The surface this nanobody covers on a Listeria FeS cluster biogenesis domain-containing protein is made of a short helix, neighbouring strands rich in aromatic residues, and loops bearing glutamates.

The target sequence is: MYIRFTESAKNRLQALRSNLAGQLHLYYDTEGCSCENSGIFTLRLVEAKTAEDNEIDSNIGPVLIKRWTEIFLEEALIIDYDDTAKTMILKSDGQYYNRNLLLVTDKDEVISCPIS

The starting nanobody is: QVKLQQSGGGLVQPGGSLRLSCAASESLANINHAGWYRQAPGNQRELVATINRNGRIYYADSVKGRFTISRDNAKNTVYLQMNNLEPGDTAVYYCNLIPPSGSYGMIHYWGQGTQVTVSS

In silico complex, binder last:
């Protein structure tokens, strides 16, 4: 599994992150959604890899992921930035996973899914 | 709205075989992800097998070599062939579909569930 960050995504991520420490984690958030019916990928900053984590190679270094959530993702991923919408995007060549990919810097923040 | 209709299942002796079917209201060629999960009483729902739109397949370690996931795009149906069944395979089996994401998240659609009982 590999993530390519586009140049615009790298720039946006650097701006959002500023000087915050931590390792990127591609996180499947379910707490603000019905766990039976939905989840949403976000980016988070974590202090360390856990036993539940794998590493995804990327052009900006390793990105952490919980092993069980890999089943939802294709092998080749792109994180892009939509300058019109001012949002980061998680996608593959054939689909979009999240057109509003957030960097969540508060570890206690719950992300609400827009799915009713 | 994706609608899923499951069939198959039932009571079988250890070492026996069953084939589960899940018919989808949408074409599987456009689906991001199709899979089978199971839930035994008192347990959380667990992953059994998945197949993605590119044909990549994953199995839980507990079922590798015994279970086979497949799909028939002409029938809009995903299958789980279960061979060499063990009492530990006793559960309600759910099919799961995730359509292509439109905006923010991944919506899971679930079948109604099919009981599988492996009784010695």
């Amino acid at each position: 599994m590999y993530i390519r960050f586009t140049e615009s995504a790298k720039n946006r991520l650097q701006a959002l992150r500023s000087n915050l420490a931590g390792q990127l984690h591609l996180y499947y958030d379910t707490e603000g959604c019905s766990c039976e019916n939905s989840g949403i990928f976000t980016l988070r900053l974590v202090e360390a890899k856990t036993a539940e984590d794998n590493e995804i190679d990327s052009n900006i270094g390793p990105v952490l992921i919980k092993r069980w959530t890999e089943i939802f993702l294709e092998e080749a991923l792109i994180i892009d930035y939509d300058d019109t919408a001012k949002t980061m995007i998680l996608k593959s060549d054939g689909q979009y996973y999240n057109r509003n990919l957030l960097l969540v810097t508060d570890k206690d923040e719950v992300i609400s899914c827009p799915i009713s | 709205q994706v609608k899923l209709q499951q069939s198959g299942g039932g009571l079988v002796q250890p070492g026996g075989s069953l084939r589960l079917s899940c018919a989808a209201s949408e074409s599987l060629a456009n689906i991001n992800h199709a899979g089978w999960y199971r839930q035994a009483p008192g347990n959380q729902r667990e992953l059994v097998a998945t197949i993605n739109r590119n044909g990549r397949i994953y199995y839980a370690d507990s079922v590798k070599g015994r279970f086979t996931i497949s799909r028939d795009n002409a029938k809009n149906t995903v299958y789980l062939q279960m061979n060499n069944l063990e009492p530990g395979d006793t559960a309600v089996y759910y099919c799961n579909l995730i359509p292509p994401s439109g905006s923010y998240g991944m919506i899971h659609y679930w079948g109604q569930g099919t009981q599988v009982t492996v009784s010695s």

Every structure and binding verdict here comes from computation, not experiment. Numbering runs sequentially along each chain rather than by an antibody scheme.

At the start, the binder's CDR1 meets target I71, F72 and Q95, its CDR2 arginines pair with target E74 and E75, and CDR3 lies along the strands. Every mutation is in the binder, and each variant is compared with the reference, the best design so far.

Binder G102, in CDR3, hydrogen-bonds through its backbone to target R99. Is G102D an upgrade for binding? No, it is predicted to be a sideways move. Aspartate keeps the bond, which needs no particular side chain, although binder W110 loses its hydrogen bond to target E36.

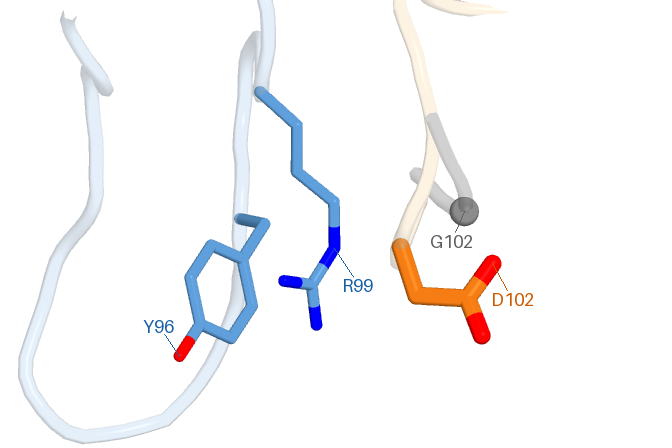
G102D near target Y96 and R99, with the old side chain gray, the new one orange and target residues blue. Only one of the repeated predictions is pictured each time, with dashes for its possible hydrogen bonds; a bond that most other predictions lack is treated as absent in the text.

Binder R53 forms a salt bridge with target E74, G105 grazes target G39 and Y97, and H108 hydrogen-bonds to target Y28 and N37 while leaning on F72. Does R53Q+G105F+H108Y do anything to binding? Yes, it greatly weakens predicted binding. No reliable pose emerges, so the lost charge and the added bulk both remain suspects.

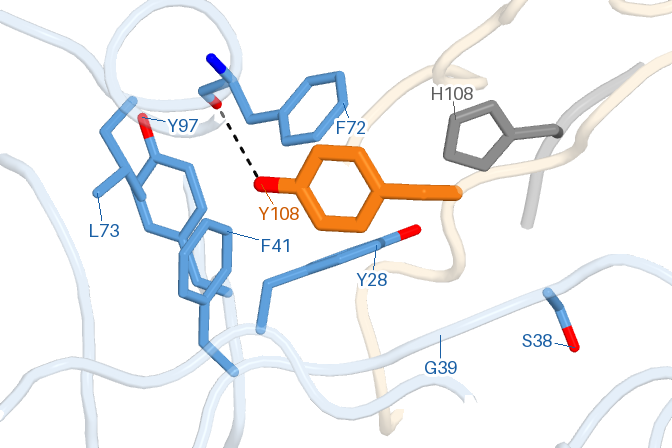
H108Y among target Y28, F41, F72 and Y97.

Binder I107, in CDR3, rests against target I115. Might I107V make this a weaker binder? Not weaker, just about equivalent in the prediction. The shorter valine only brushes target S38, which suggests that the contact with I115 is worth little.

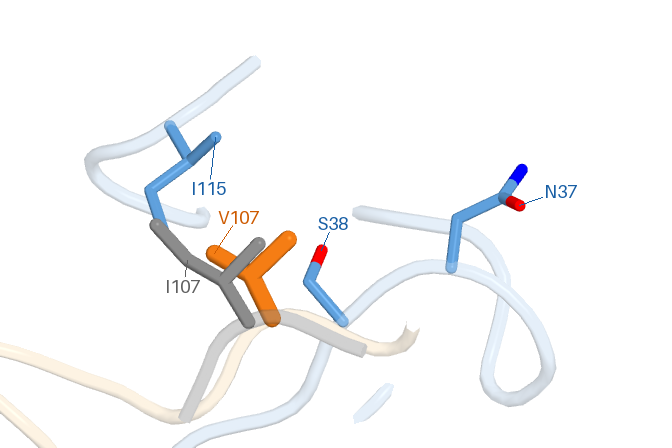
I107V beside target N37, S38 and I115.

Binder S103, in CDR3, shares a backbone hydrogen bond with target R99. Is S103G an upgrade over the reference? Yes, it is a predicted upgrade, and it becomes the reference. Glycine bonds to the backbones of both target Y96 and R99, perhaps because its flexibility lets the loop fit closer to the strand. Binder Y104 shifts from target N100 and P114 onto R99, and binder H33 loses its hydrogen bond to target I71.

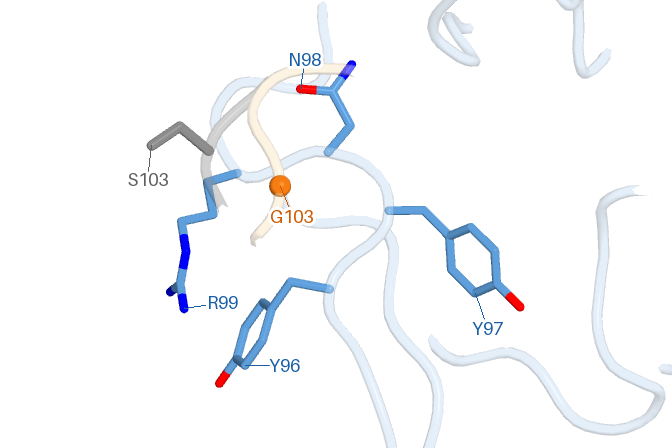
S103G alongside target Y96, Y97, N98 and R99.

Binder Y58, in CDR2, lies against target I71, while in CDR3 I98 presses on target F72 and G102 bonds to target R99. Does Y58E+I98V+G102L affect binding at all? Yes, computed binding falls sharply, and the complex has no dependable arrangement. Thinning the hydrophobic cover of the helix is a plausible cause, though no mutation is isolated.

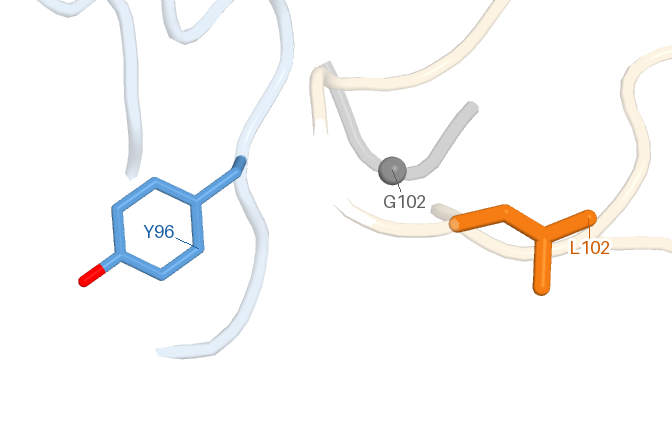
G102L next to target Y96.

Binder I107 now only skims target N37 and S38. Would I107H weaken the binder? No, the two are modelled as roughly equivalent. Histidine skims the same residues, so this position seems to care little about polarity. Elsewhere, binder R53 packs less closely against target E74.

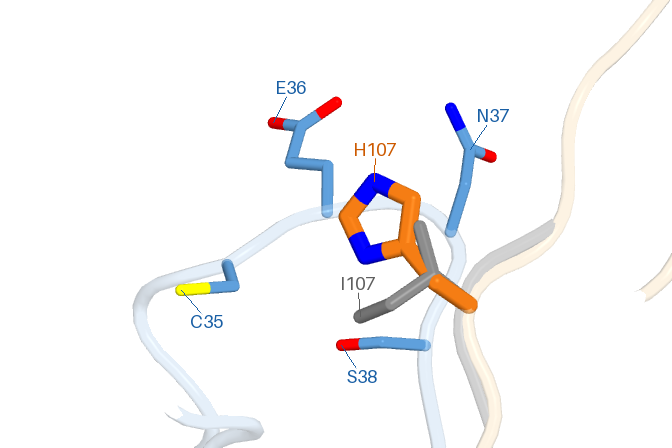
I107H near target C35, E36, N37 and S38.

Binder R56 forms a salt bridge with target E75, I98 touches target F72, and S101 hydrogen-bonds to the backbone of target Y96. Is R56Y+I98H+S101A an upgrade? No, it is a large predicted downgrade, with no trustworthy pose. An ion pair, a nonpolar contact and a hydroxyl bond are all at risk, and any could be responsible.

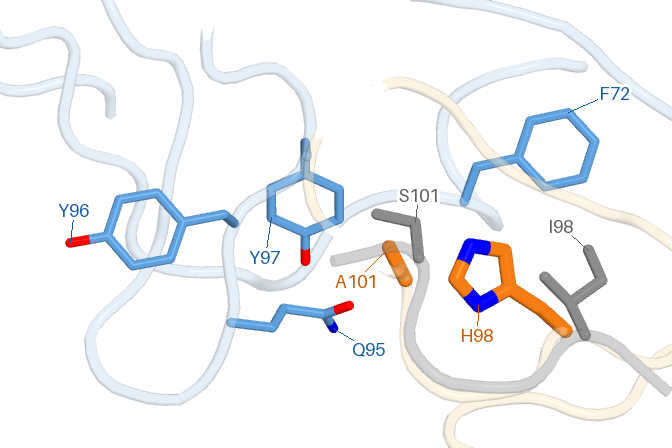
S101A and I98H with target F72, Q95, Y96 and Y97.

Binder N32, in CDR1, hydrogen-bonds to target Q95, G103 bonds to target Y96 and R99, and I107 grazes target N37 and S38. Does N32Q+G103L+I107Y do anything to binding? Not really, the prediction is neutral, but the pose changes. Q32 and L103 keep only glancing contacts, while Y107 settles against target I40 and P114, possibly offsetting the lost bonds.

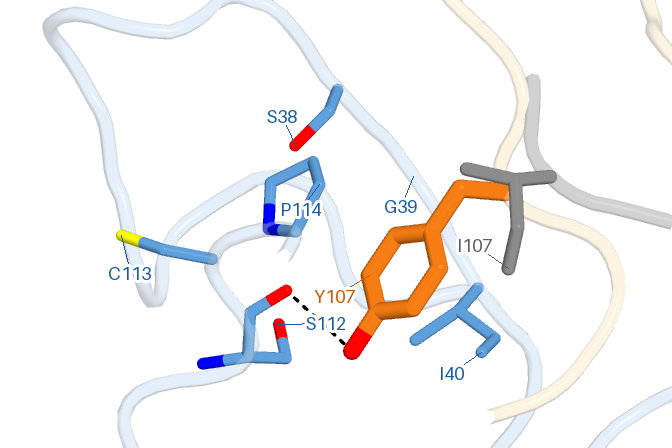
I107Y near target I40 and P114, with the old binder laid onto the new pose.

Binder R53 and R56 pair with target E74 and E75, and I98 sits against target F72. Might R53F+R56K+I98E make a weaker binder? Yes, a far weaker one by prediction, which cannot be placed with confidence. Lysine keeps a positive charge, but phenylalanine cannot form a salt bridge, and glutamate is probably a poor neighbour for an aromatic face.

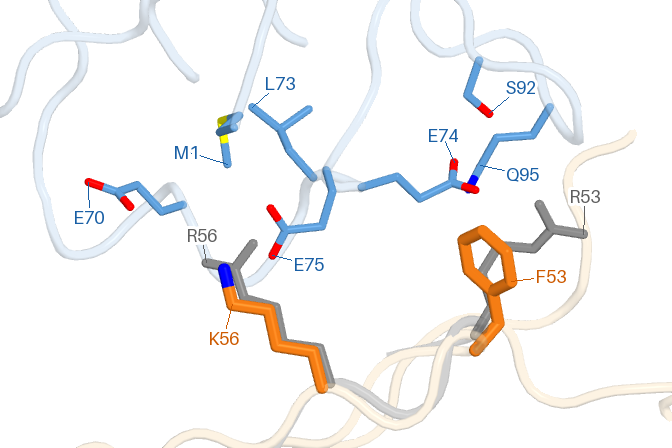
R53F and R56K near target E70, E74 and E75, with the variant laid onto the earlier design's pose.

Binder H33 touches target I71 and F72, R53 pairs with target E74, and M106, in CDR3, nestles among target Y28, F41 and F72. Is H33V+R53Y+M106S an upgrade? No, it is a computed downgrade. V33 keeps both helix contacts, Y53 trades the salt bridge for a hydrogen bond, and S106 retains only a backbone bond to target G39. Other contacts shift too, but the lost aromatic packing and charge may both contribute.

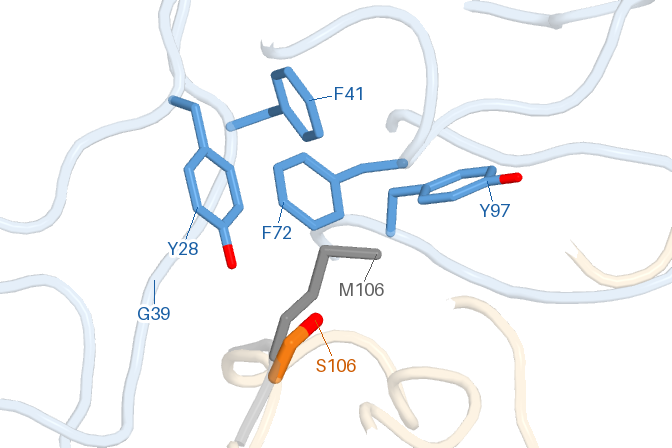
M106S among target Y28, G39, F41, F72 and Y97.

Binder I98 has target F72 as its partner. Does I98A alone change binding? Yes, it weakens predicted binding severely and leaves no credible pose. Alanine is presumably too short to reach the ring, and the result fits the failures of variants carrying valine, histidine or glutamate here.

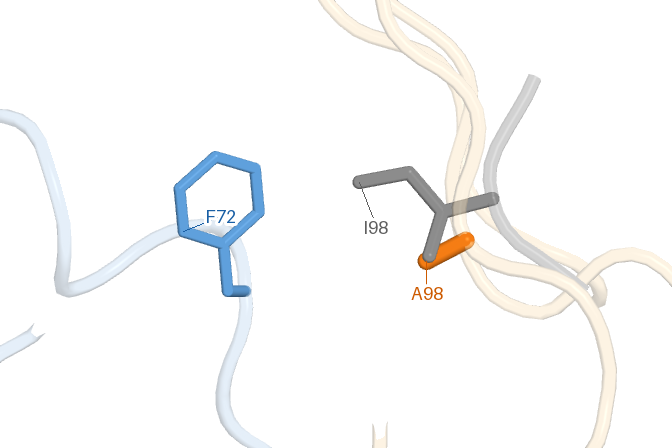
I98A beside target F72.

Binder R56 pairs with target E75, G103 bonds to target Y96 and R99, and I107 brushes target N37 and S38. Would R56K+G103N+I107L be a weaker binder? Yes, it is predicted to be much weaker, and its placement is uncertain. Since position 107 has tolerated other residues, suspicion falls on the shorter lysine or the loss of glycine.

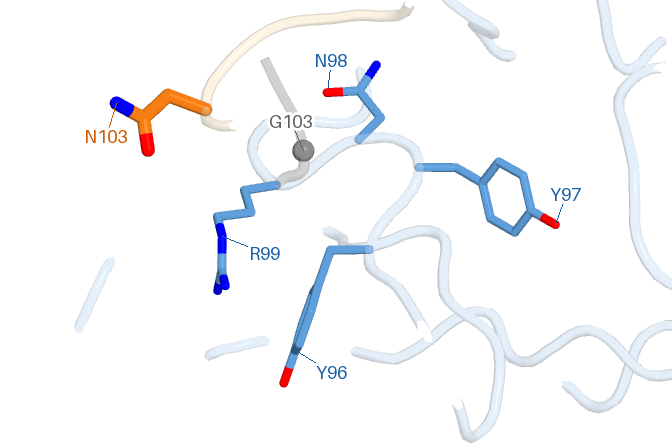
G103N near target Y96 to R99, with the variant laid onto the earlier design's pose.

Binder N32, S101 and G103 all hydrogen-bond to the target stretch from Q95 to R99. Is N32S+S101A+G103N an upgrade? No, it is a steep downgrade in the model, without a settled pose. Disturbing several bonds to one stretch may be too much, though the blame cannot be divided.

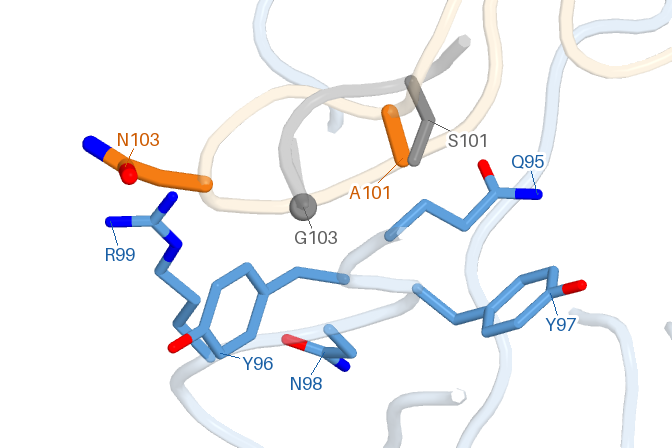
G103N and S101A along target Q95 to R99.

Binder G102 still bonds through its backbone to target R99, now with glycine following it. Does G102D do anything in this setting? Not really, it is computed as neutral. The bond persists, and new hydrogen bonds from binder H33 to target I71 and binder S101 to target Q95 bring no clear benefit.

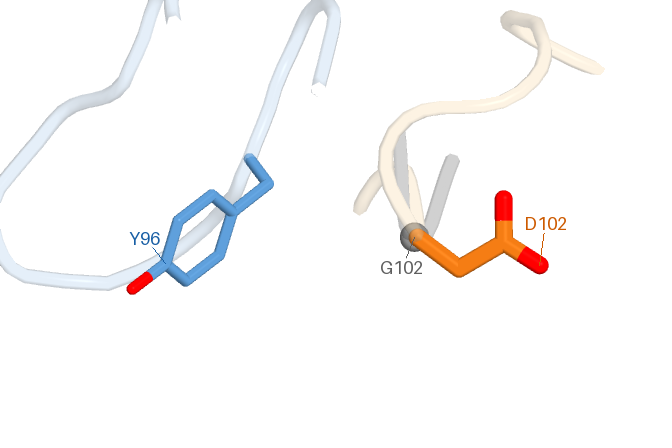
G102D next to target Y96.

Binder G103 lies against the backbones of target Y96 and R99. Might G103A make the binder weaker? Yes, far weaker by prediction, with no convincing pose. A methyl group may crowd the strand or restrict the loop's shape. That is only a partial explanation, since serine holds a pose in the starting design and leucine is tolerated in a variant that binds differently in the model.

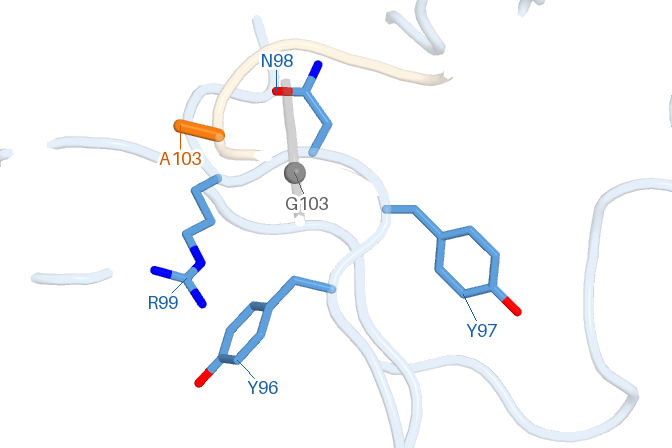
G103A alongside target Y96, Y97, N98 and R99.

In CDR3, binder P100 hardly reaches target Q95, G102 bonds to target R99, and M106 contacts target Y28, F41 and F72. Is P100L+G102D+M106F an upgrade? Yes, it is a large predicted upgrade, and it becomes the reference, keeping S103G. L100 packs against target Q95, D102 keeps its bond, and F106 lies against target F41 and Y97 while retaining the backbone bond to G39. Binder R56 also gains hydrogen bonds to the backbones of target E70 and L73. As G102D alone is neutral, the gain probably comes from leucine's reach, phenylalanine's fit among aromatic rings, or both.

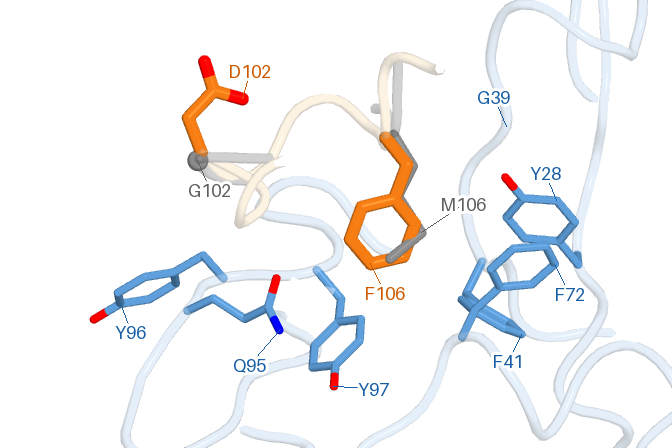
M106F and G102D with target Y28, F41, F72, Y96 and Y97.

Binder H33 hydrogen-bonds to target I71 and touches F72, I98 also meets target F72, and I107 skims target N37 and S38. Does H33P+I98A+I107H affect binding? Yes, modelled binding drops a long way. P33 keeps only the F72 contact, A98 has no stable partner, H107 stays peripheral, and binder N32 and H108 lose hydrogen bonds. New contacts elsewhere apparently cannot make up for a looser hold on the helix.

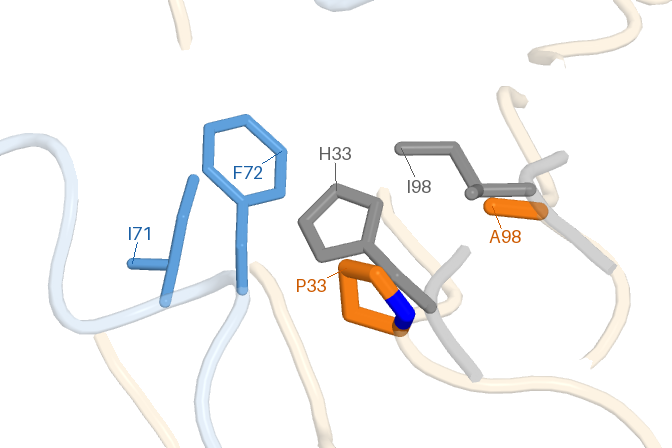
H33P and I98A against target I71 and F72.

Binder A29 and A34, in CDR1, make no lasting contact with the target, and I107 grazes target N37 and S38. Would A29L+A34V+I107H give a weaker binder? Yes, it is predicted to be weaker. L29 and V34 remain out of contact and H107 brushes target N37. Binder F106 gains contact with target Y28, while R56 loses its bonds to target E70 and L73. The mutated residues' own contacts do not explain the result, though added bulk might shift CDR1.

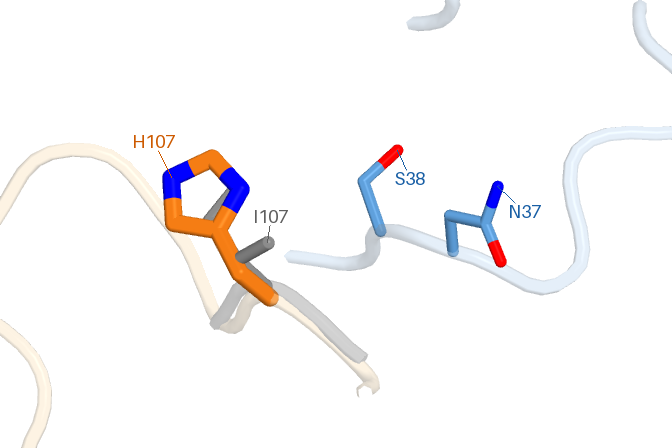
I107H beside target N37 and S38.

The best design overall carries P100L+G102D+S103G+M106F. It is predicted to bind far better than the start, with moderate confidence in its interface.

Its sequence is: QVKLQQSGGGLVQPGGSLRLSCAASESLANINHAGWYRQAPGNQRELVATINRNGRIYYADSVKGRFTISRDNAKNTVYLQMNNLEPGDTAVYYCNLIPLSDGYGFIHYWGQGTQVTVSS

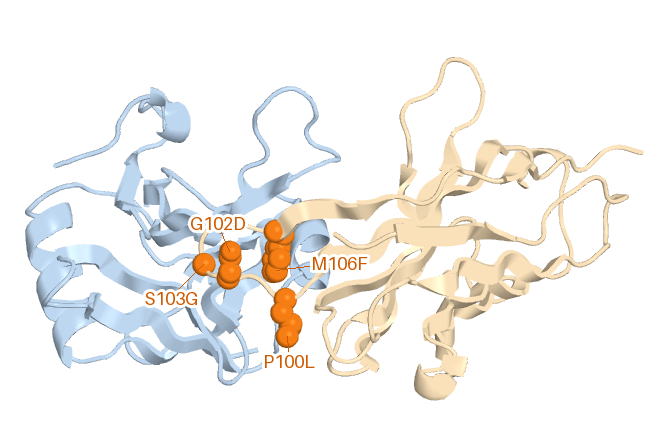
The whole final complex, with the target pale blue, the binder pale orange and the side chains that differ from the start as orange spheres.

The predictions favor a binder that covers target I71 and F72 with H33, Y58 and, most clearly, a full-sized hydrophobic isoleucine at 98. Along target Q95 to R99 they favor backbone pairing, with glycine at binder 103 and serine retained at 101. Leucine at 100 and phenylalanine at 106 are favored together, the latter facing target F41 and Y97. The best design also keeps R53 and R56 opposite target E74 and E75, N32 bonded to target Q95, and H108 bonded to target Y28 and N37, though none of these is tested alone. Binder 102 accepts aspartate, and 107 accepts valine or histidine. The predictions argue against shrinking I98 or adding a side chain at 103 in this pose and, less directly, against a polar residue at 98 or 106, removing the CDR2 charges, or enlarging the CDR1 alanines.